Designing a nanobody against a SUKH-4 family immunity protein

The site on this target, a SUKH-4 family immunity protein from Streptomycetaceae, posed a problem of mixed chemistry. Its helices and loops set valine, leucine and tryptophan beside charged glutamates, so a binder had to cover greasy surface without burying acids that lacked polar partners. All structures and binding outcomes here were predictions from modeled complexes, not measurements.

Target sequence: MIAVQREGQESGSLWAVHPRTGSGRFVNSSLSAYLRSLLLVAEARPAMVGLDPLAAGTAVAGLQEALVAVDPAVFRSESAWWSVLVEQLWHGLL

Starting nanobody: QVQLVESGGGLVQAGGSLRLSCAASGFTVSRAAMHWYRQAPGKEREWVAAIFPATGGIHYADSVKGRFTISRDNAKNTVYLQMNSLKPEDTAVYYCNVYAYPRGYRYFHYWGQGTQVTVSS

Residues are numbered sequentially along each chain, not by an antibody scheme. The nanobody began with CDR3 against the target's Glu87 and Trp90, CDR2 along the helix bearing Gln64 and Val68, and its framework beside the loop around Glu78. Each trial made one or more swaps in the current lead, the best design so far, and was compared with it.

Trial 1. Tyr101Leu and Tyr107Pro changed CDR3, where Tyr101 had rested on the target's Pro53 and Tyr107 had grazed its Glu87 and His91. The pair was computed to give weaker binding. No reliable placement emerged; losing an aromatic ring or constraining the backbone with proline could each have been responsible.

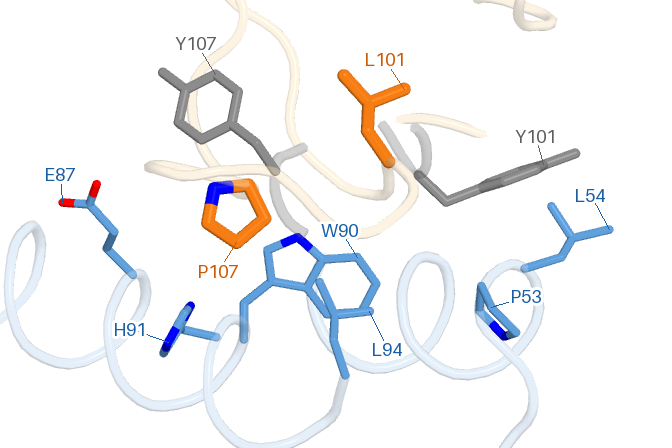
Tyr101Leu and Tyr107Pro near target Pro53, Glu87 and His91, with old side chains gray, new ones orange and target residues blue. These views use one predicted model apiece and draw its polar contacts as dashes; some don't hold up in repeat predictions, and the text doesn't count them.

Trial 2. Gly57Asn in CDR2 came with Ala100Leu in CDR3; the old residues had brushed the target's Glu65 and Trp90, respectively. If both were made, binding would probably be severely compromised. The complex was left uncertain, perhaps because one or both positions lacked room for a larger residue.

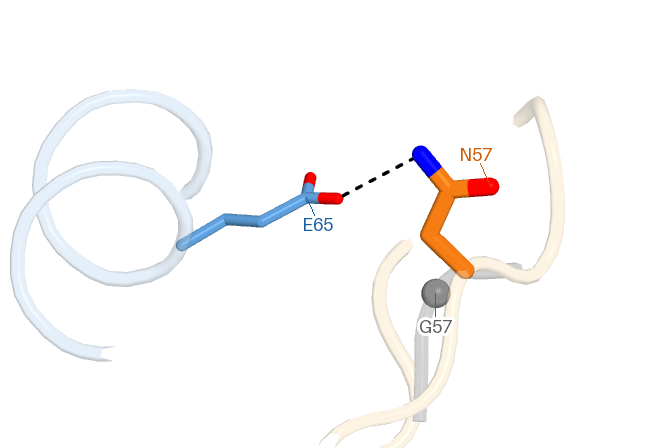
Gly57Asn beside target Glu65.

Trial 3. Pro53Met and Tyr99Phe came together. The binder's Pro53, in CDR2, had touched the target's Ala61, while Tyr99, in CDR3, had lain against Gln64, Val86 and Trp90 and hydrogen-bonded to Glu87. For this binder, the pair was predicted to hinder binding greatly. With the binding geometry unresolved, either the missing hydroxyl or the loss of proline's rigidity could have been the cause.

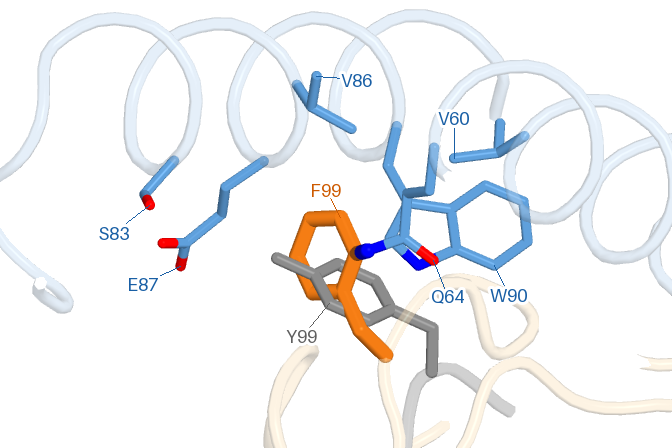
Tyr99Phe among target Gln64, Val86, Glu87 and Trp90.

Trial 4. Phe52Ile replaced a CDR2 ring that had covered the target's Gln64, Glu65 and Val68. The modeled consequence was greatly weakened binding, with no dependable docking. Isoleucine kept the hydrophobic character, so the broad, flat shape of phenylalanine probably mattered against this helix.

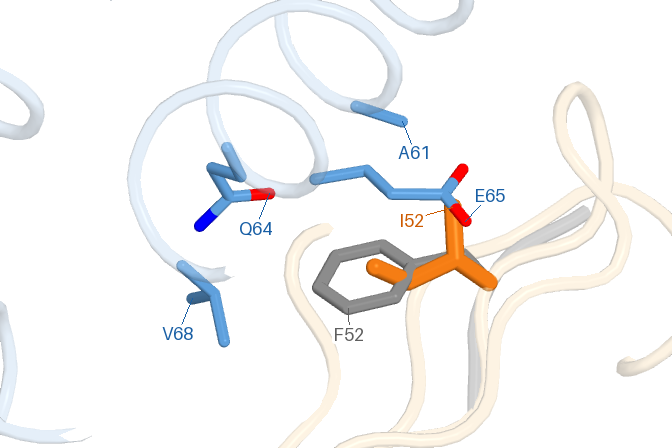
Phe52Ile, laid onto the earlier design's pose, beside target Gln64, Glu65 and Val68.

Trial 5. Tyr99Trp and Tyr105Phe altered two CDR3 tyrosines, the first hydrogen-bonded to the target's Glu87 and the second leaning on its Pro53. Should both be adopted, the target was expected to be held about equally tightly, so the current lead stayed. Trp99 lost the hydrogen bond but lay against Gln64, Val86, Glu87 and Trp90, while Phe105 made no lasting contact. The larger ring may have compensated for these losses.

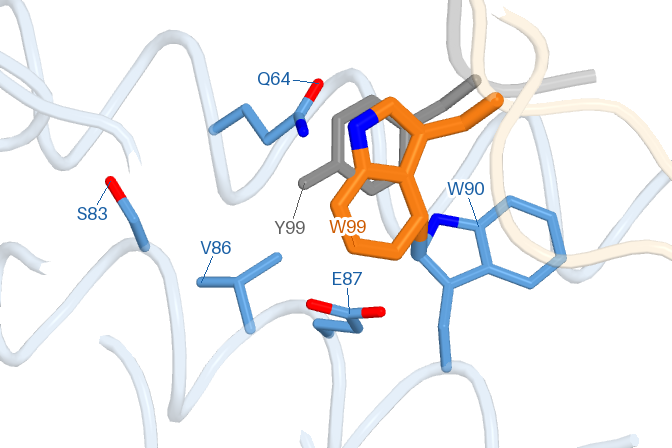
Tyr99Trp among target Gln64, Val86, Glu87 and Trp90.

Trial 6. Pro53Leu removed the CDR2 proline next to the target's Ala61, and Phe108Tyr added a hydroxyl to the CDR3 ring against its Trp90 and Leu94. Much weaker binding was computed, and the complex could not be placed with assurance. Both designs lacking this proline fared badly, hinting that it shaped CDR2, although each carried another swap.

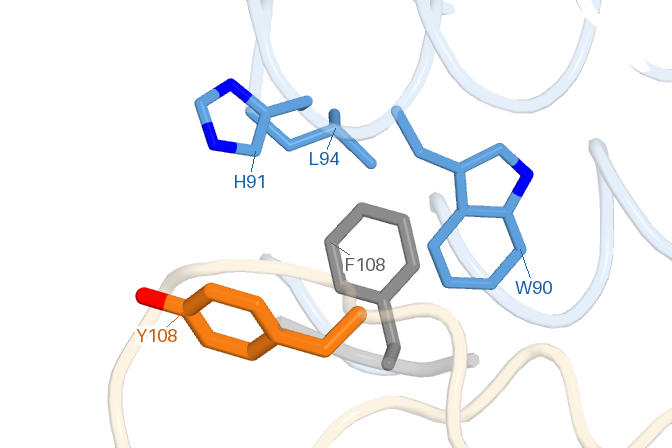
Phe108Tyr near target Trp90, His91 and Leu94.

Trial 7. Phe52Asn put a small amide in place of the CDR2 ring over the target's Gln64, Glu65 and Val68. If it were made, binding would probably be badly compromised. No trustworthy arrangement was found. Polar and aliphatic replacements had now fared alike, suggesting a need for the ring itself.

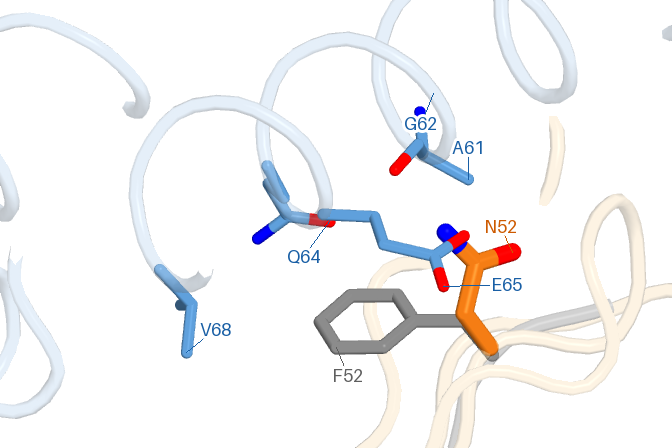
Phe52Asn, laid onto the earlier design's pose, beside target Gln64, Glu65 and Val68.

Trial 8. Arg31Trp changed a CDR1 residue without stable target contact, and Ala100Leu enlarged the alanine at the edge of the target's Trp90. For this binder, the pair was predicted to hinder binding strongly, and its placement was doubtful. Leu100, shared with trial 2, was a suspect but was never tested alone.

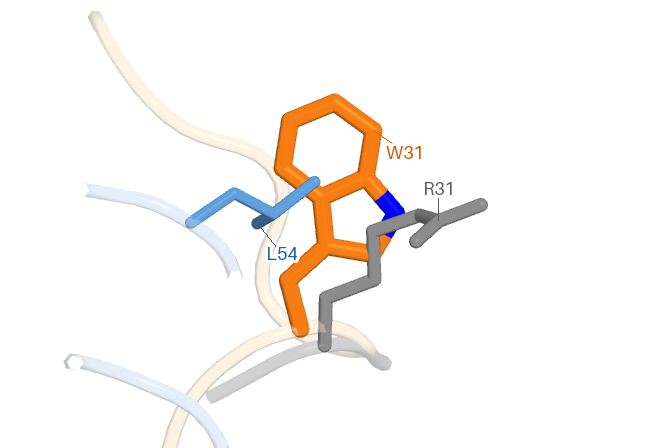
Arg31Trp near target Leu54.

Trial 9. Tyr107Arg replaced the CDR3 tyrosine that had skimmed the target's Glu87 and His91. The predicted consequence was strengthened binding, and this design became the current lead. Arg107 made no persistent contact, so direct interactions did not explain the gain. Longer-range attraction to the acidic surface, or a shift in the loop, might have contributed.

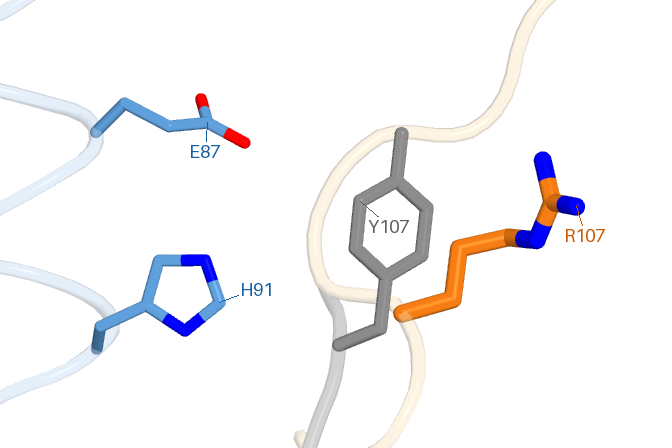
Tyr107Arg near target Glu87 and His91.

Trial 10. Tyr101Phe and Pro102Tyr changed CDR3 neighbors that, in the new lead, rested on the target's Leu54 and Pro53, respectively. Should both be adopted, the target was expected to be held more weakly. Phe101 only grazed the target's Pro53, Leu54, Gly57 and Trp90, and Tyr102 brushed Trp90. The binder's Tyr99 also lost its hydrogen bond to Glu87, suggesting that the loop had settled differently.

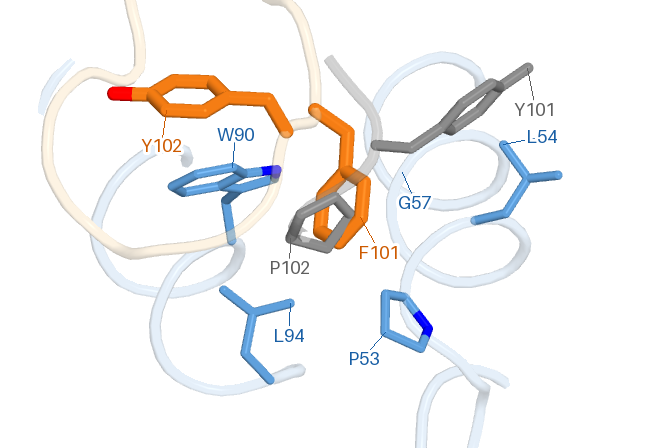
Tyr101Phe and Pro102Tyr near target Pro53, Leu54 and Trp90.

Trial 11. Ala100Gly and Tyr101Phe trimmed a methyl near the target's Trp90 and a hydroxyl from the ring on its Leu54. Far weaker binding was computed. Both new residues only skimmed Trp90, and the binder's Tyr99 lost its hold on Glu87 and Trp90. A new contact between the binder's Arg103 and the target's Leu94 apparently could not compensate.

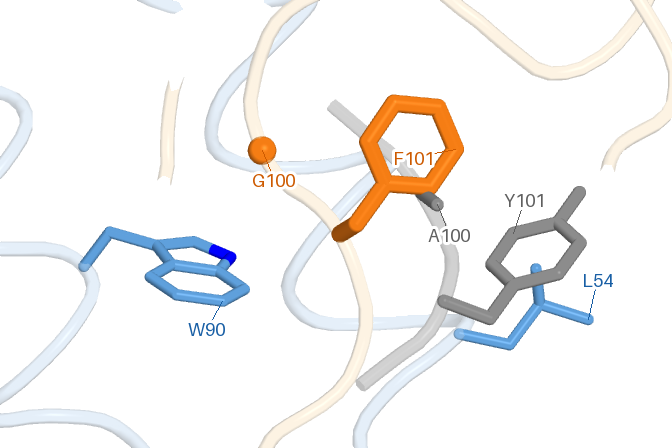
Ala100Gly and Tyr101Phe near target Leu54 and Trp90.

Trial 12. Ala100Gly alone removed the methyl bordering the target's Trp90. If it were made, binding would probably be compromised. Gly100 brushed the target's Gly57 and Trp90, while the binder's Tyr99 and His109 lost their hydrogen bonds to Glu87, possibly because glycine loosened the loop. The drop was smaller than in trial 11, implying that Tyr101Phe had added harm there.

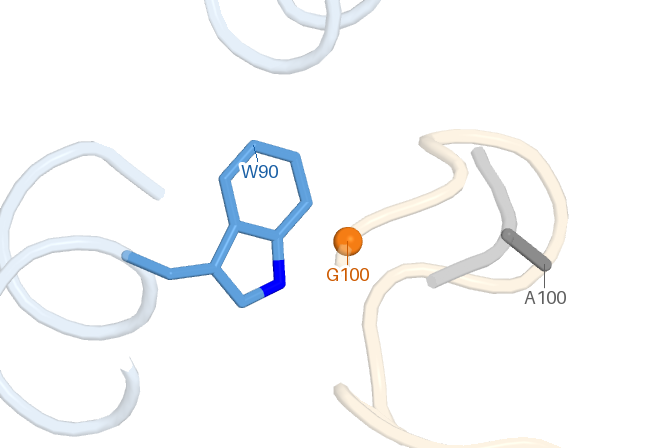
Ala100Gly beside target Trp90, with the old binder laid onto the new pose.

Trial 13. Tyr105Phe took the hydroxyl from a CDR3 residue that no longer had consistent target contact. For this binder, the swap was predicted to hinder binding. Phe105 grazed the target's Leu94, but the binder's Tyr99 and His109 again lost their hydrogen bonds to Glu87. The hydroxyl may have supported this lead's loop conformation, although its removal had been tolerated alongside Trp99 in trial 5.

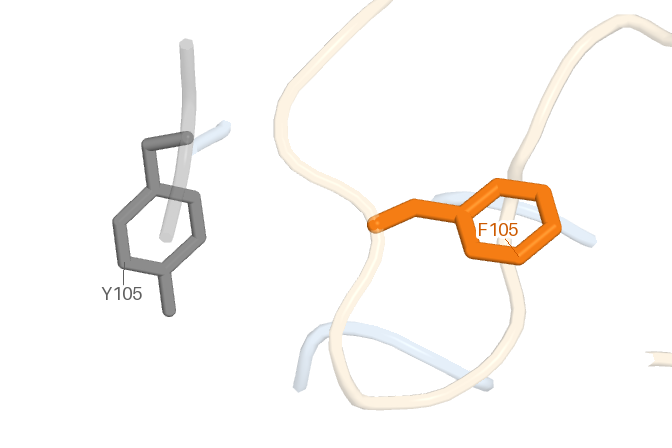
Tyr105Phe, with the old binder laid onto the new pose and no target residue close enough to be drawn.

Trial 14. Ala100Met lengthened the CDR3 side chain bordering the target's Trp90. The modeled consequence was weakened binding. Met100 still only brushed Trp90, while the binder's Tyr99 lost its bond to Glu87 and Phe52 left Val68. With glycine, leucine and methionine all appearing in poorer designs, alanine seemed the size that best positioned the loop.

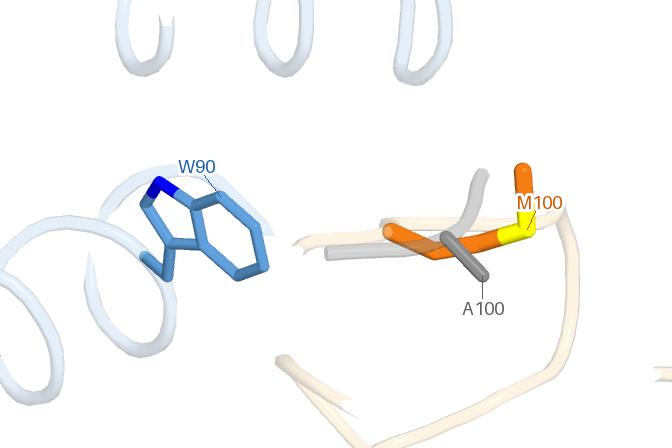
Ala100Met beside target Trp90.

Trial 15. Pro102Ile and Phe108Trp changed CDR3, where Pro102 had rested on the target's Pro53 and Phe108 now only skimmed its Trp90 and His91. Should both be adopted, the target was expected to be held more tightly, and this became the current lead. Trp108 hydrogen-bonded to Glu87 and covered Trp90, His91 and Leu94. Ile102 made no lasting contact, but the binder's Tyr101 reached Leu94. Fuller coverage of this patch may have outweighed lost contacts with the target's Ala61 and Gln64, though neither swap could be credited separately.

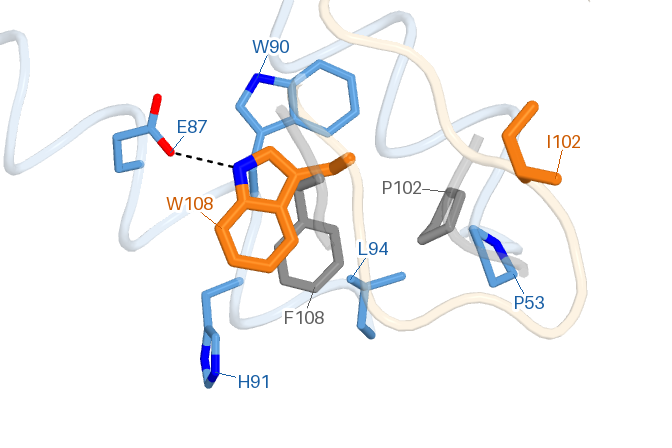
Pro102Ile and Phe108Trp near target Pro53, Glu87, Trp90, His91 and Leu94.

Trial 16. Ile58Thr changed a CDR2 residue without regular target contact, and Trp108Phe replaced the indole bonded to the target's Glu87. Tighter binding was computed, making this the current lead. Thr58 stayed off the target, Phe108 lay against Glu87, Trp90, His91 and Leu94, and the binder's Pro53 regained the target's Ala61. The indole's hydrogen bond thus appeared dispensable, and CDR2 may have seated better, but the two effects were not separated.

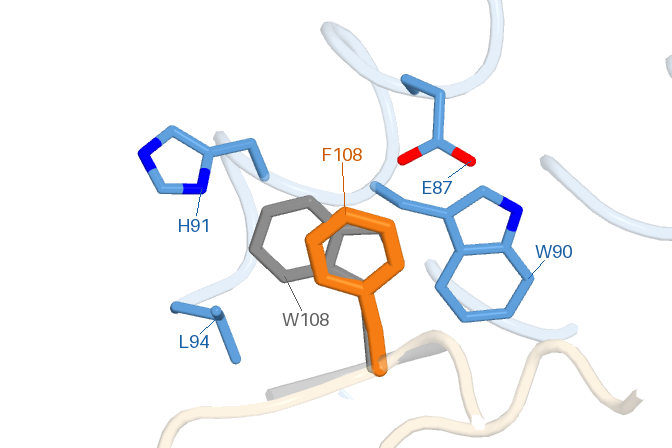
Trp108Phe among target Glu87, Trp90, His91 and Leu94.

Trial 17. Tyr101Phe and Gly104Asp altered CDR3, where Tyr101 had spanned the target's Pro53, Leu54 and Leu94, and Gly104 had made no stable contact. If both were made, binding would probably be severely compromised. Neither new residue engaged the target, and the binder's Phe108 left His91. Every design with Phe101 had fared worse, pointing to the hydroxyl, though aspartate might also have strained the loop or repelled the acidic surface.

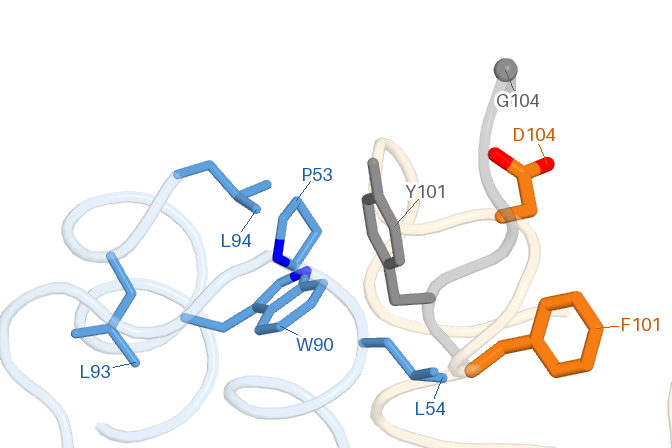
Tyr101Phe and Gly104Asp near target Pro53, Leu54 and Leu94.

The best design was that of trial 16, which carried Ile58Thr, Pro102Ile and Tyr107Arg, with position 108 back at phenylalanine. It was predicted to bind far better than the start, with a confidently modeled interface. None of the retained swaps steadily touched the target, so they probably acted indirectly.

Final nanobody: QVQLVESGGGLVQAGGSLRLSCAASGFTVSRAAMHWYRQAPGKEREWVAAIFPATGGTHYADSVKGRFTISRDNAKNTVYLQMNSLKPEDTAVYYCNVYAYIRGYRRFHYWGQGTQVTVSS

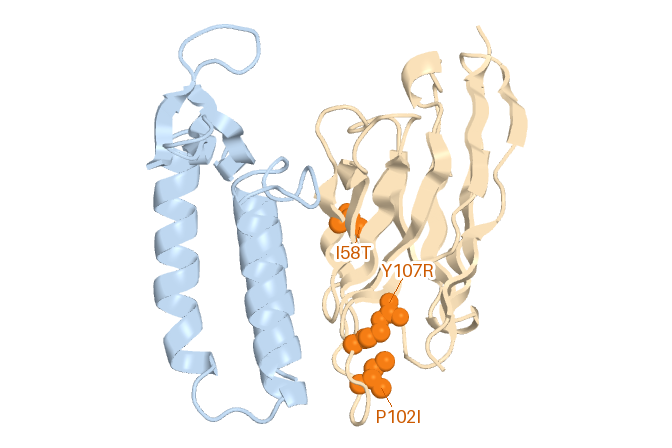
The whole final complex, with the target pale blue, the binder pale orange and side chains differing from the start as orange spheres.

For this target, the predictions favored a binder with aromatic rings over the hydrophobic patches: Phe52 over the target's Gln64, Glu65 and Val68, Tyr101 across its Pro53, Leu54 and Leu94, and Phe108, or tryptophan there, against its Trp90 and His91. They also favored polar partners for the acids, with the binder's Tyr99 and His109 hydrogen-bonded to Glu87 and His59 to Glu65. In the framework, which was never varied, Arg45 formed a salt bridge with the target's Glu78, Glu44 hydrogen-bonded to its Ser79, and Trp47 lay against its Val68 and Arg76.

Around these contacts, the predictions favored alanine at binder position 100, tyrosine at 105, arginine at 107 and, less certainly, proline at 53. They argued against removing the ring at 52, resizing position 100 or replacing Tyr101, and for caution with any CDR3 swap that pulled Tyr99 away from the target's Glu87.